The target is the co-chaperonin GroES from Candidatus Saccharibacteria.

Target sequence: MISPIKPMAHYVVAVKEKKPEKTASGIFLPESAQEKSEAAKVVAVGSAAKDVADGERVVYKNYAATTIKLDKEEYLIIKDEDILATIE

Starting binder sequence: DYLEGMKEFLKGILEYLHELAMFAPEELRERFRRMYQAARANIDRAESKEEAKEQALEYIESLLRYSEDERFRSVLEEKYEFIQAQ

Here is the predicted structure of the unmutated complex.
Amino acid sequence: MISPIKPMAHYVVAVKEKKPEKTASGIFLPESAQEKSEAAKVVAVGSAAKDVADGERVVYKNYAATTIKLDKEEYLIIKDEDILATIE
Amino acid sequence: DYLEGMKEFLKGILEYLHELAMFAPEELRERFRRMYQAARANIDRAESKEEAKEQALEYIESLLRYSEDERFRSVLEEKYEFIQAQ
Repeated sequence: MISPIKPMAHYVVAVKEKKPEKTASGIFLPESAQEKSEAAKVVAVGSAAKDVADGERVVYKNYAATTIKLDKEEYLIIKDEDILATIE
Repeated sequence: DYLEGMKEFLKGILEYLHELAMFAPEELRERFRRMYQAARANIDRAESKEEAKEQALEYIESLLRYSEDERFRSVLEEKYEFIQAQ
């Protein structure tokens, strides 16, 4: 997916991930993170955002993401510090 | 099966591009390595050939975003069009 949004230095752009009905190996998350987090796939990374790359799947603090709709697609803008983990 | 064959075909192309991407300046190599690993994982998770193609094309687009070398960009565009036509 091509991102029409260029994130500022410490931000990433992502798209919300559909949860498959099965997860082959399960994702281990602390219980509190599961209640306040969502998964997304990164489509663009700001110049100073660290520990995340295009195409990676991430868990982020759901209340900290800004959602924007462009060209019939919803994008999430997430500050790098609000990304909790990458998912393999 | 047809989906599994498509995945192997796409990953072969991506492996070739990844080898070329490692000639990039040092500051880009870690980013490119992570992008490649993510793209392979995303292709493996795909549930249709259309989804697998989309993941491969996204990887190429990401490489184009960071790559300034005209020869590498030409290869990327060639592979993009090739995959798109499959």

Nothing here is measured in a lab: every structure and every outcome is a computed prediction.

## Mutant 1

Q: The starting binder, our first incumbent, has no reliable placement on the target, so its contacts are unknown. What is the expected effect of R34A and R45L in helix 2, with E54Q in helix 3?

A: They are expected to diminish binding. The mutant also lacks a reliable placement, so no contacts explain the decline.

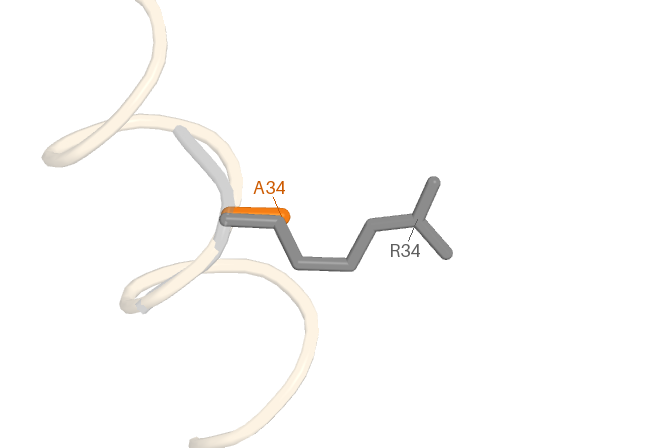
R34A, with the old binder laid onto the new pose and no target residue near enough to draw; close-ups show old side chains gray, new ones orange and target residues blue. In every panel, a dashed line is a polar contact in that particular model; the text counts only contacts that most of the models share.

## Mutant 2

Q: Should M35K, A38K and N42D, all in helix 2 of the same unplaced binder, make it bind worse?

A: Yes, predicted binding is worse. Three new charges arrive on one helix, but without a trustworthy pose the cause stays open.

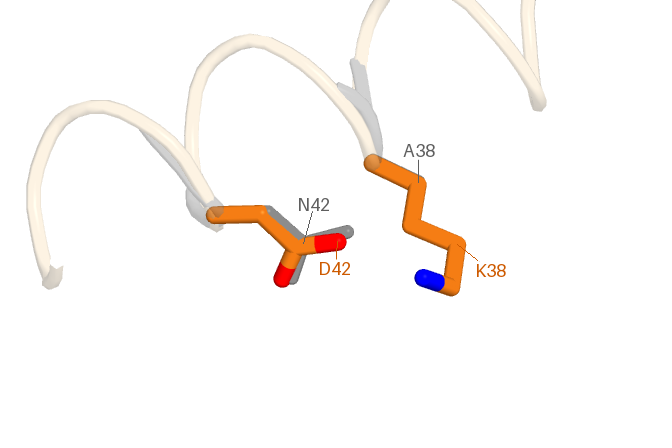
A38K and N42D, with the old binder laid onto the new pose and no target residue near enough to draw.

## Mutant 3

Q: How do L28K and Q37R in helix 2, with Y66W in helix 3, affect the favourability of binding? The old residues have no known contacts.

A: Predicted favourability goes up, and this mutant becomes the incumbent. A credible pose appears, with W66 lying against target V45 and S47 and hydrogen bonding to target D54. Tryptophan's broad ring and NH donor plausibly suit this partly polar patch. K28 and R37 make no lasting contact, though indirect help is possible.

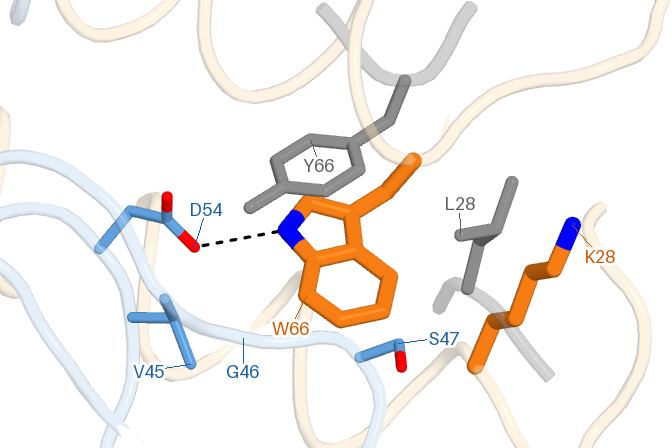
Y66W and L28K, with target V45, G46, S47 and D54.

## Mutant 4

Q: Binder M35 grazes target A53 and D54, L57 in helix 3 has no lasting contact, and Y80 in helix 4 brushes target M1. What should M35Y, L57I and Y80W do?

A: They are expected to diminish binding greatly, and the pose becomes unreliable. Two larger rings may crowd the interface, or β-branched isoleucine may unsettle helix 3.

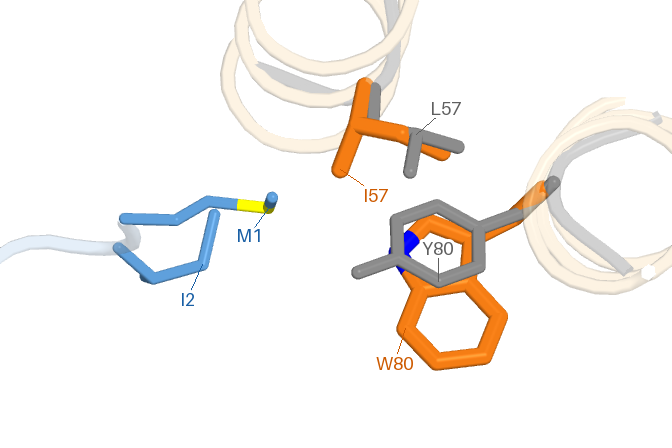
Y80W and L57I laid onto the earlier pose, with target M1 and I2.

## Mutant 5

Q: Binder Y80 brushes target M1, while K49 in helix 3 and E81 in helix 4 have no steady partner. Should K49P, Y80F and E81K bind worse than the incumbent?

A: No, the mutant is predicted to bind better and takes over. F80 rests on target I2, and binder E54 gains a hydrogen bond to the backbone of target M1. Shedding the hydroxyl may suit the ring to these greasy N-terminal residues. P49 and K81 make no steady contact but could share the credit.

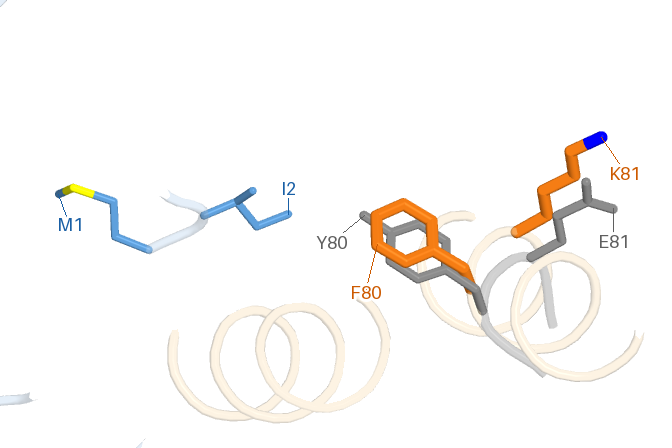
Y80F and E81K, with target M1 and I2.

## Mutant 6

Q: Binder R34 hydrogen bonds to the backbone of target D51, lies against D51, V52 and E56, and forms a salt bridge with E56. Binder Q55 hydrogen bonds to target K41. How do R34I and Q55F affect favourability?

A: In the prediction it falls sharply, and no reliable pose remains. Neither hydrophobic side chain can make those polar bonds, which probably explains the fall.

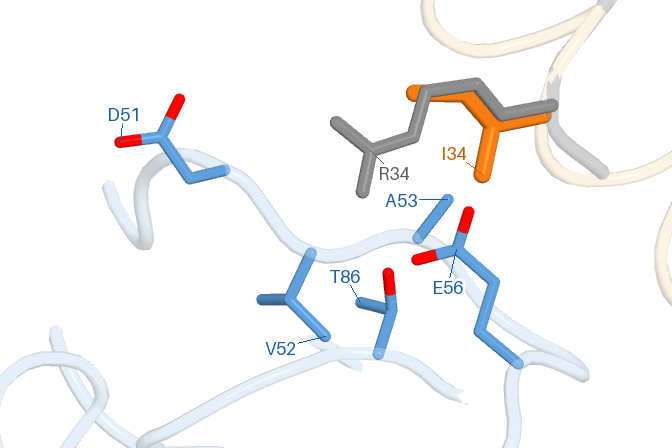
R34I laid onto the earlier pose, with target D51, V52, A53 and E56.

## Mutant 7

Q: In helix 3, L57 grazes target I2 and E61 rests on it. Binder E58 lies against target M1 and I2, hydrogen bonds to the M1 backbone and pairs with target K41. What is expected of L57Q, E58H and E61N?

A: Binding is expected to be far weaker, with no dependable pose. Histidine cannot supply a negative charge for K41, and glutamine may weaken the binder's own hydrophobic packing.

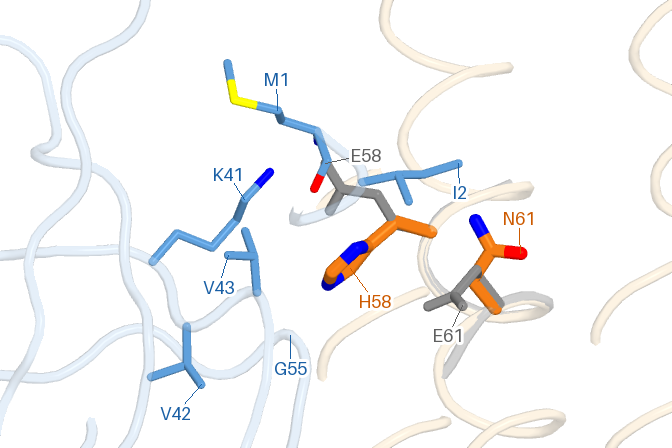
E58H and E61N laid onto the earlier pose, with target M1, I2, K41 and V43.

## Mutant 8

Q: Binder A38 sits against target G55 and E56, and binder Q55 hydrogen bonds to target K41. Should A38R with Q55I bind worse?

A: Yes, far worse in the prediction, and the placement becomes uncertain. Arginine may be too large for alanine's close fit, while isoleucine cannot hydrogen bond to K41. Either could be responsible.

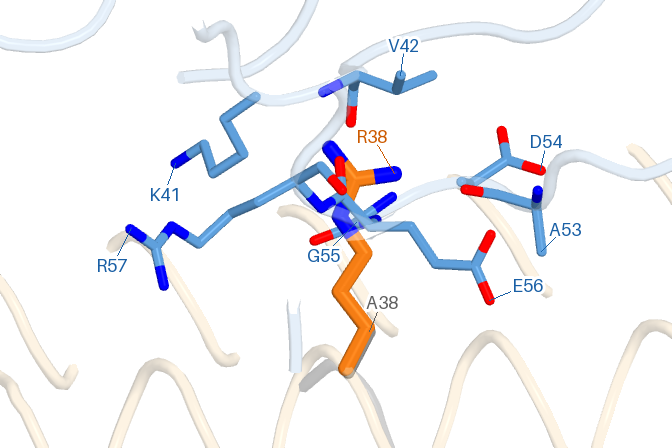
A38R laid onto the earlier pose, with target G55, E56 and R57.

## Mutant 9

Q: Binder R37 has no lasting contact, and F80 rests on target I2. How do R37E and F80W affect favourability?

A: Computed favourability goes down. Neither new residue holds a contact, and binder R31 loses its hydrogen bond to the backbone of target V52. Tryptophan may fit poorly beside I2, and the charge reversal may be unwelcome near an acidic target surface.

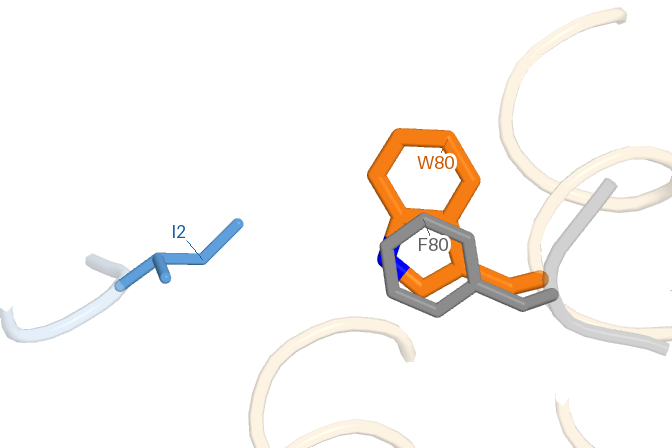
F80W, with target I2.

## Mutant 10

Q: Binder E58 engages target M1, I2 and K41. R65, also in helix 3, hydrogen bonds to the backbone of target V43, rests on A44 and forms a salt bridge with D54. What should E58M and R65Y do?

A: They are expected to diminish binding. M58 lies against target M1 and V43, while Y65 only grazes target V45. Binder S62 gains a hydrogen bond to target D54, but binder M35 and F80 lose their packing. The new contacts apparently cannot repay two lost salt bridges.

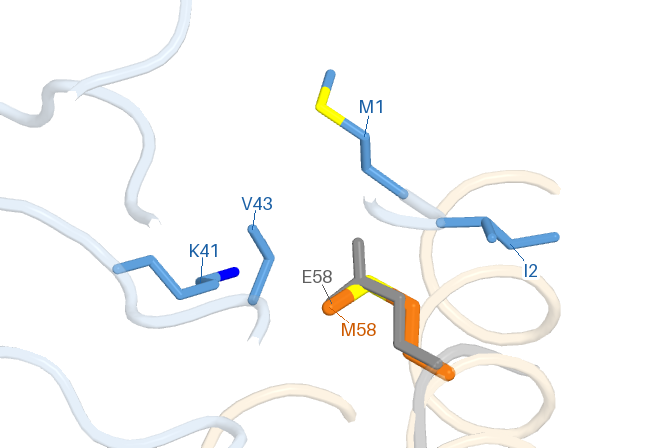
E58M, with target M1, I2, K41 and V43.

## Mutant 11

Q: Binder R45 lies against target R57, bringing two positive charges together, and binder R37 has no steady partner. Should R37N with R45E bind worse?

A: Yes, predicted binding is worse, even though E45 forms a salt bridge with R57 and N37 remains without a partner. The contacts do not explain this. R37 might help through longer-range attraction, which would also fit mutant 9, but it is never replaced alone.

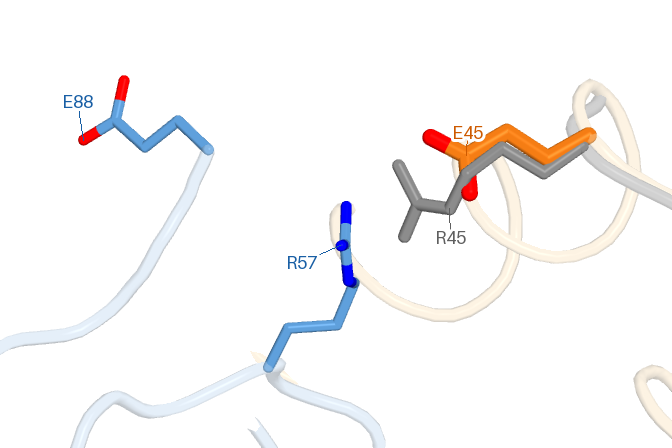
R45E, with target R57 and E88.

## Mutant 12

Q: Binder M35 rests on target D54, and F80 on target I2. How do M35S and F80Y affect favourability?

A: Predicted favourability drops steeply, and the pose is no longer reliable. Tyrosine at 80 allowed a pose in mutant 3, so suspicion leans toward the small serine, which may leave a gap in the binder's packing.

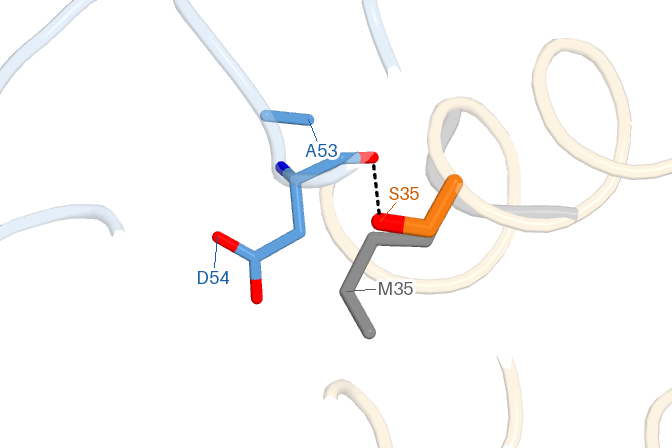
M35S, with target A53 and D54.

## Mutant 13

Q: Binder N42 hydrogen bonds to the backbone of target G55, E58 engages target M1, I2 and K41, and F80 rests on I2. What is expected of N42P, E58F and F80L?

A: They are expected to diminish binding. F58 spreads over target M1, V43, D54 and G55, but P42 and L80 hold no contact. Binder R45 and R65 lose packing, and binder E54 loses its hydrogen bond to target M1. Proline may distort helix 2, and a ring at 58 seems a poor substitute for charge.

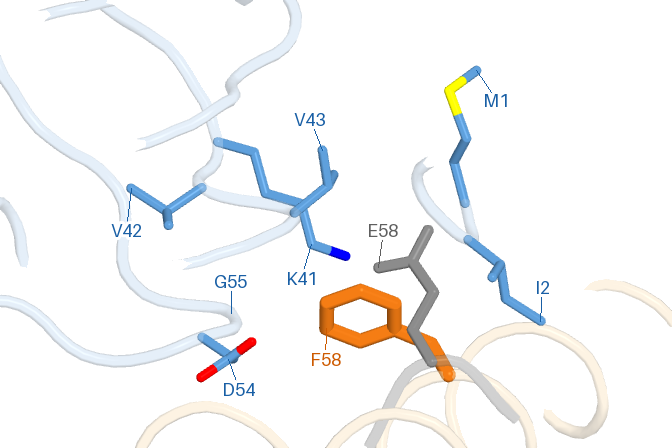
E58F, with target M1, K41, V43, D54 and G55.

## Mutant 14

Q: Binder R31, in helix 2, hydrogen bonds to the backbones of target A49 and V52 and pairs with target D54. Binder Q55 hydrogen bonds to target K41. Should R31P with Q55W bind worse?

A: Yes, it is predicted to bind far worse, with no trustworthy pose. Proline gives up all of arginine's bonds and may bend the helix, while tryptophan lacks glutamine's acceptor oxygen for K41.

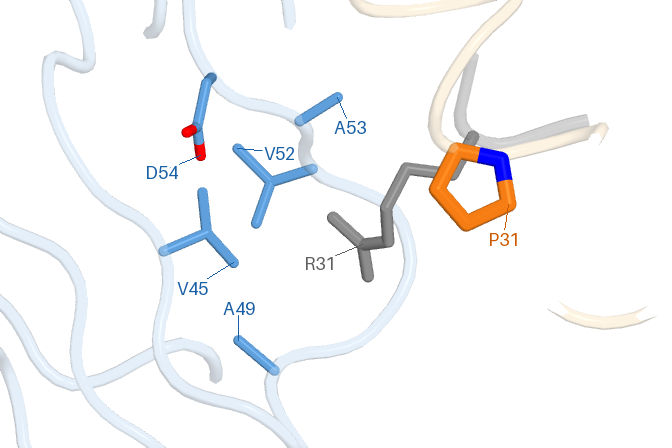
R31P, with target A49, V52 and D54.

## Mutant 15

Q: Binder E47, in a loop, has no lasting contact, and binder E61 rests on target I2. How do E47D and E61D affect favourability?

A: Computed favourability goes up, giving a new incumbent. D61 still rests on I2, and D47 has no partner. Binder R31 loses its hydrogen bond to target A49, and R34 its packing on target D51. The contacts offer no explanation for the gain from these shorter acids.

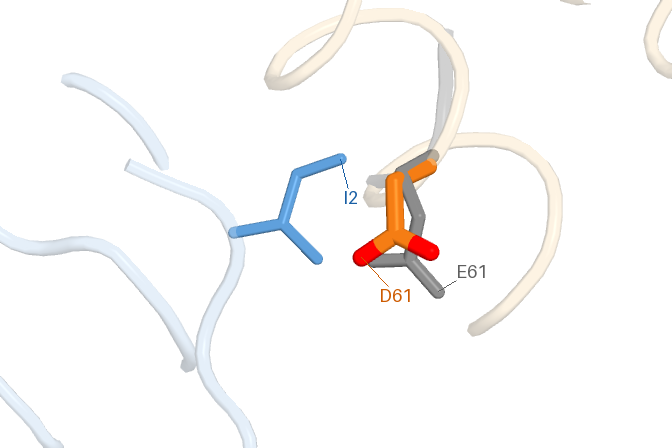
E61D, with target I2.

## Mutant 16

Q: In helix 3, L57 grazes target I2 and S62 sits against target D54. What should L57V and S62E do?

A: They are expected to diminish binding greatly, leaving no reliable pose. Glutamate would press a larger, negative side chain against D54, a likely source of repulsion. Valine may also fill leucine's place poorly.

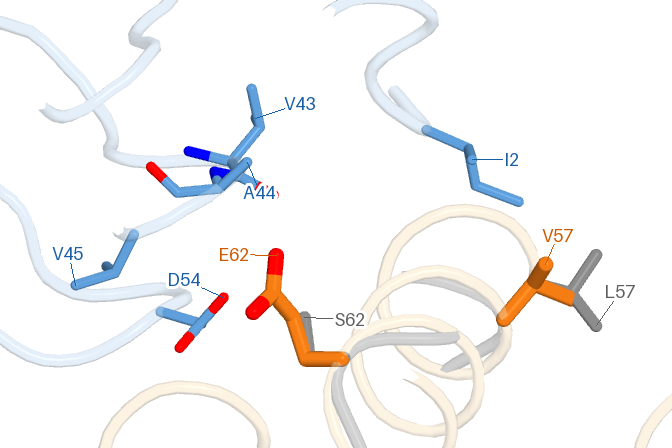
S62E and L57V laid onto the earlier pose, with target I2, V43 and D54.

## Mutant 17

Q: Binder Y2 and F23, both in helix 1, have no steady target contact. Should Y2E with F23K bind worse?

A: No, the mutant is predicted to bind better and becomes the incumbent. Neither new residue holds a contact, while binder R34 and M35 stop packing on target A53 and D54, respectively. Any benefit is presumably indirect, perhaps from trading exposed rings for charged side chains.

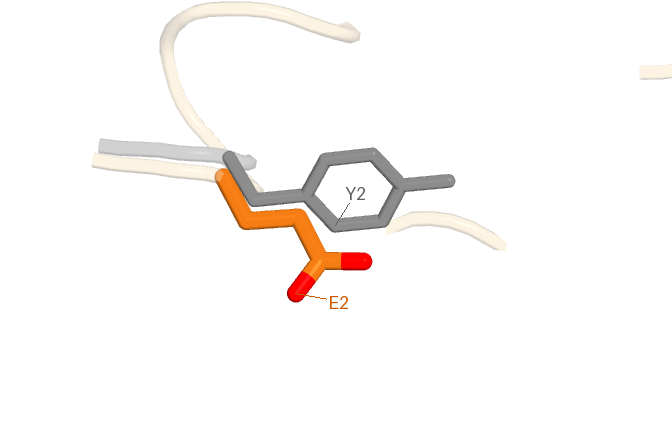
Y2E, with no target residue near enough to draw.

## Mutant 18

Q: Binder H18 in helix 1, and R71 and A85 in helix 4, have no lasting target contact. How do H18N, R71E and A85E affect favourability?

A: Predicted favourability is about the same, so the incumbent stays. The new residues also lack partners, which probably explains the indifference, although binder M35 regains its packing on target D54.

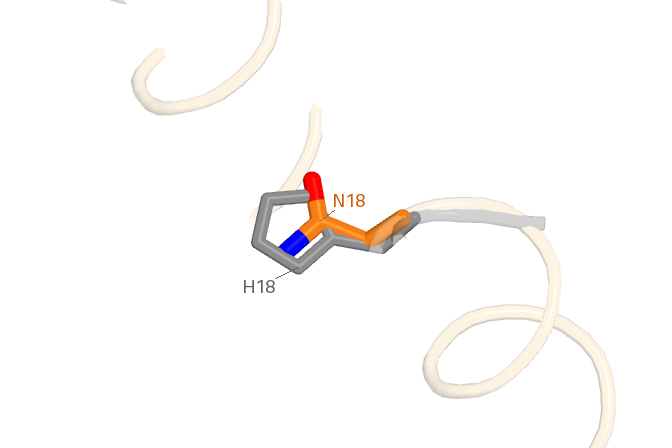
H18N, with no target residue near enough to draw.

## What the target wants

The best design is mutant 17, carrying Y2E, F23K, L28K, Q37R, E47D, K49P, E61D, Y66W, Y80F and E81K. It has a confidently modelled interface and is predicted to bind far better than the start.

Final binder sequence: DELEGMKEFLKGILEYLHELAMKAPEEKRERFRRMYRAARANIDRADSPEEAKEQALEYIDSLLRWSEDERFRSVLEEKFKFIQAQ

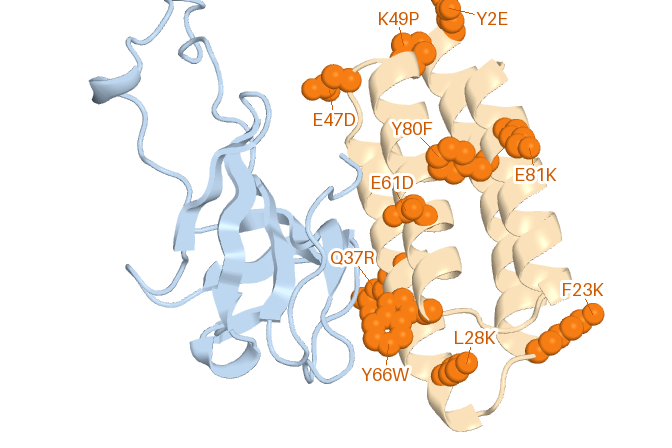
The final complex, with the target pale blue, the binder pale orange and side chains that differ from the start as orange spheres.

The predictions favor positive, hydrogen-bonding side chains facing the target's acidic stretch. Binder R31 and R65 pair with target D54, and R34 with target E56, and each also bonds to the target backbone. Beside them, the models favor tryptophan at binder 66, against target V45, S47 and D54, and small residues at the close approaches, binder A38 and S62. Binder N42 adds a hydrogen bond to the backbone of target G55.

Around target M1, I2 and K41, the predictions favor acids at binder 54, 58 and 61, glutamine at 55 to bond with K41, and phenylalanine at 80 against I2.

They disfavor trading these polar bonds for hydrophobic bulk, enlarging positions 38 or 62, putting proline into helix 2, and replacing M35, R37 or L57. A new salt bridge, as at binder 45, does not guarantee a predicted gain. Because every mutant combines replacements, each preference for a single position remains an inference.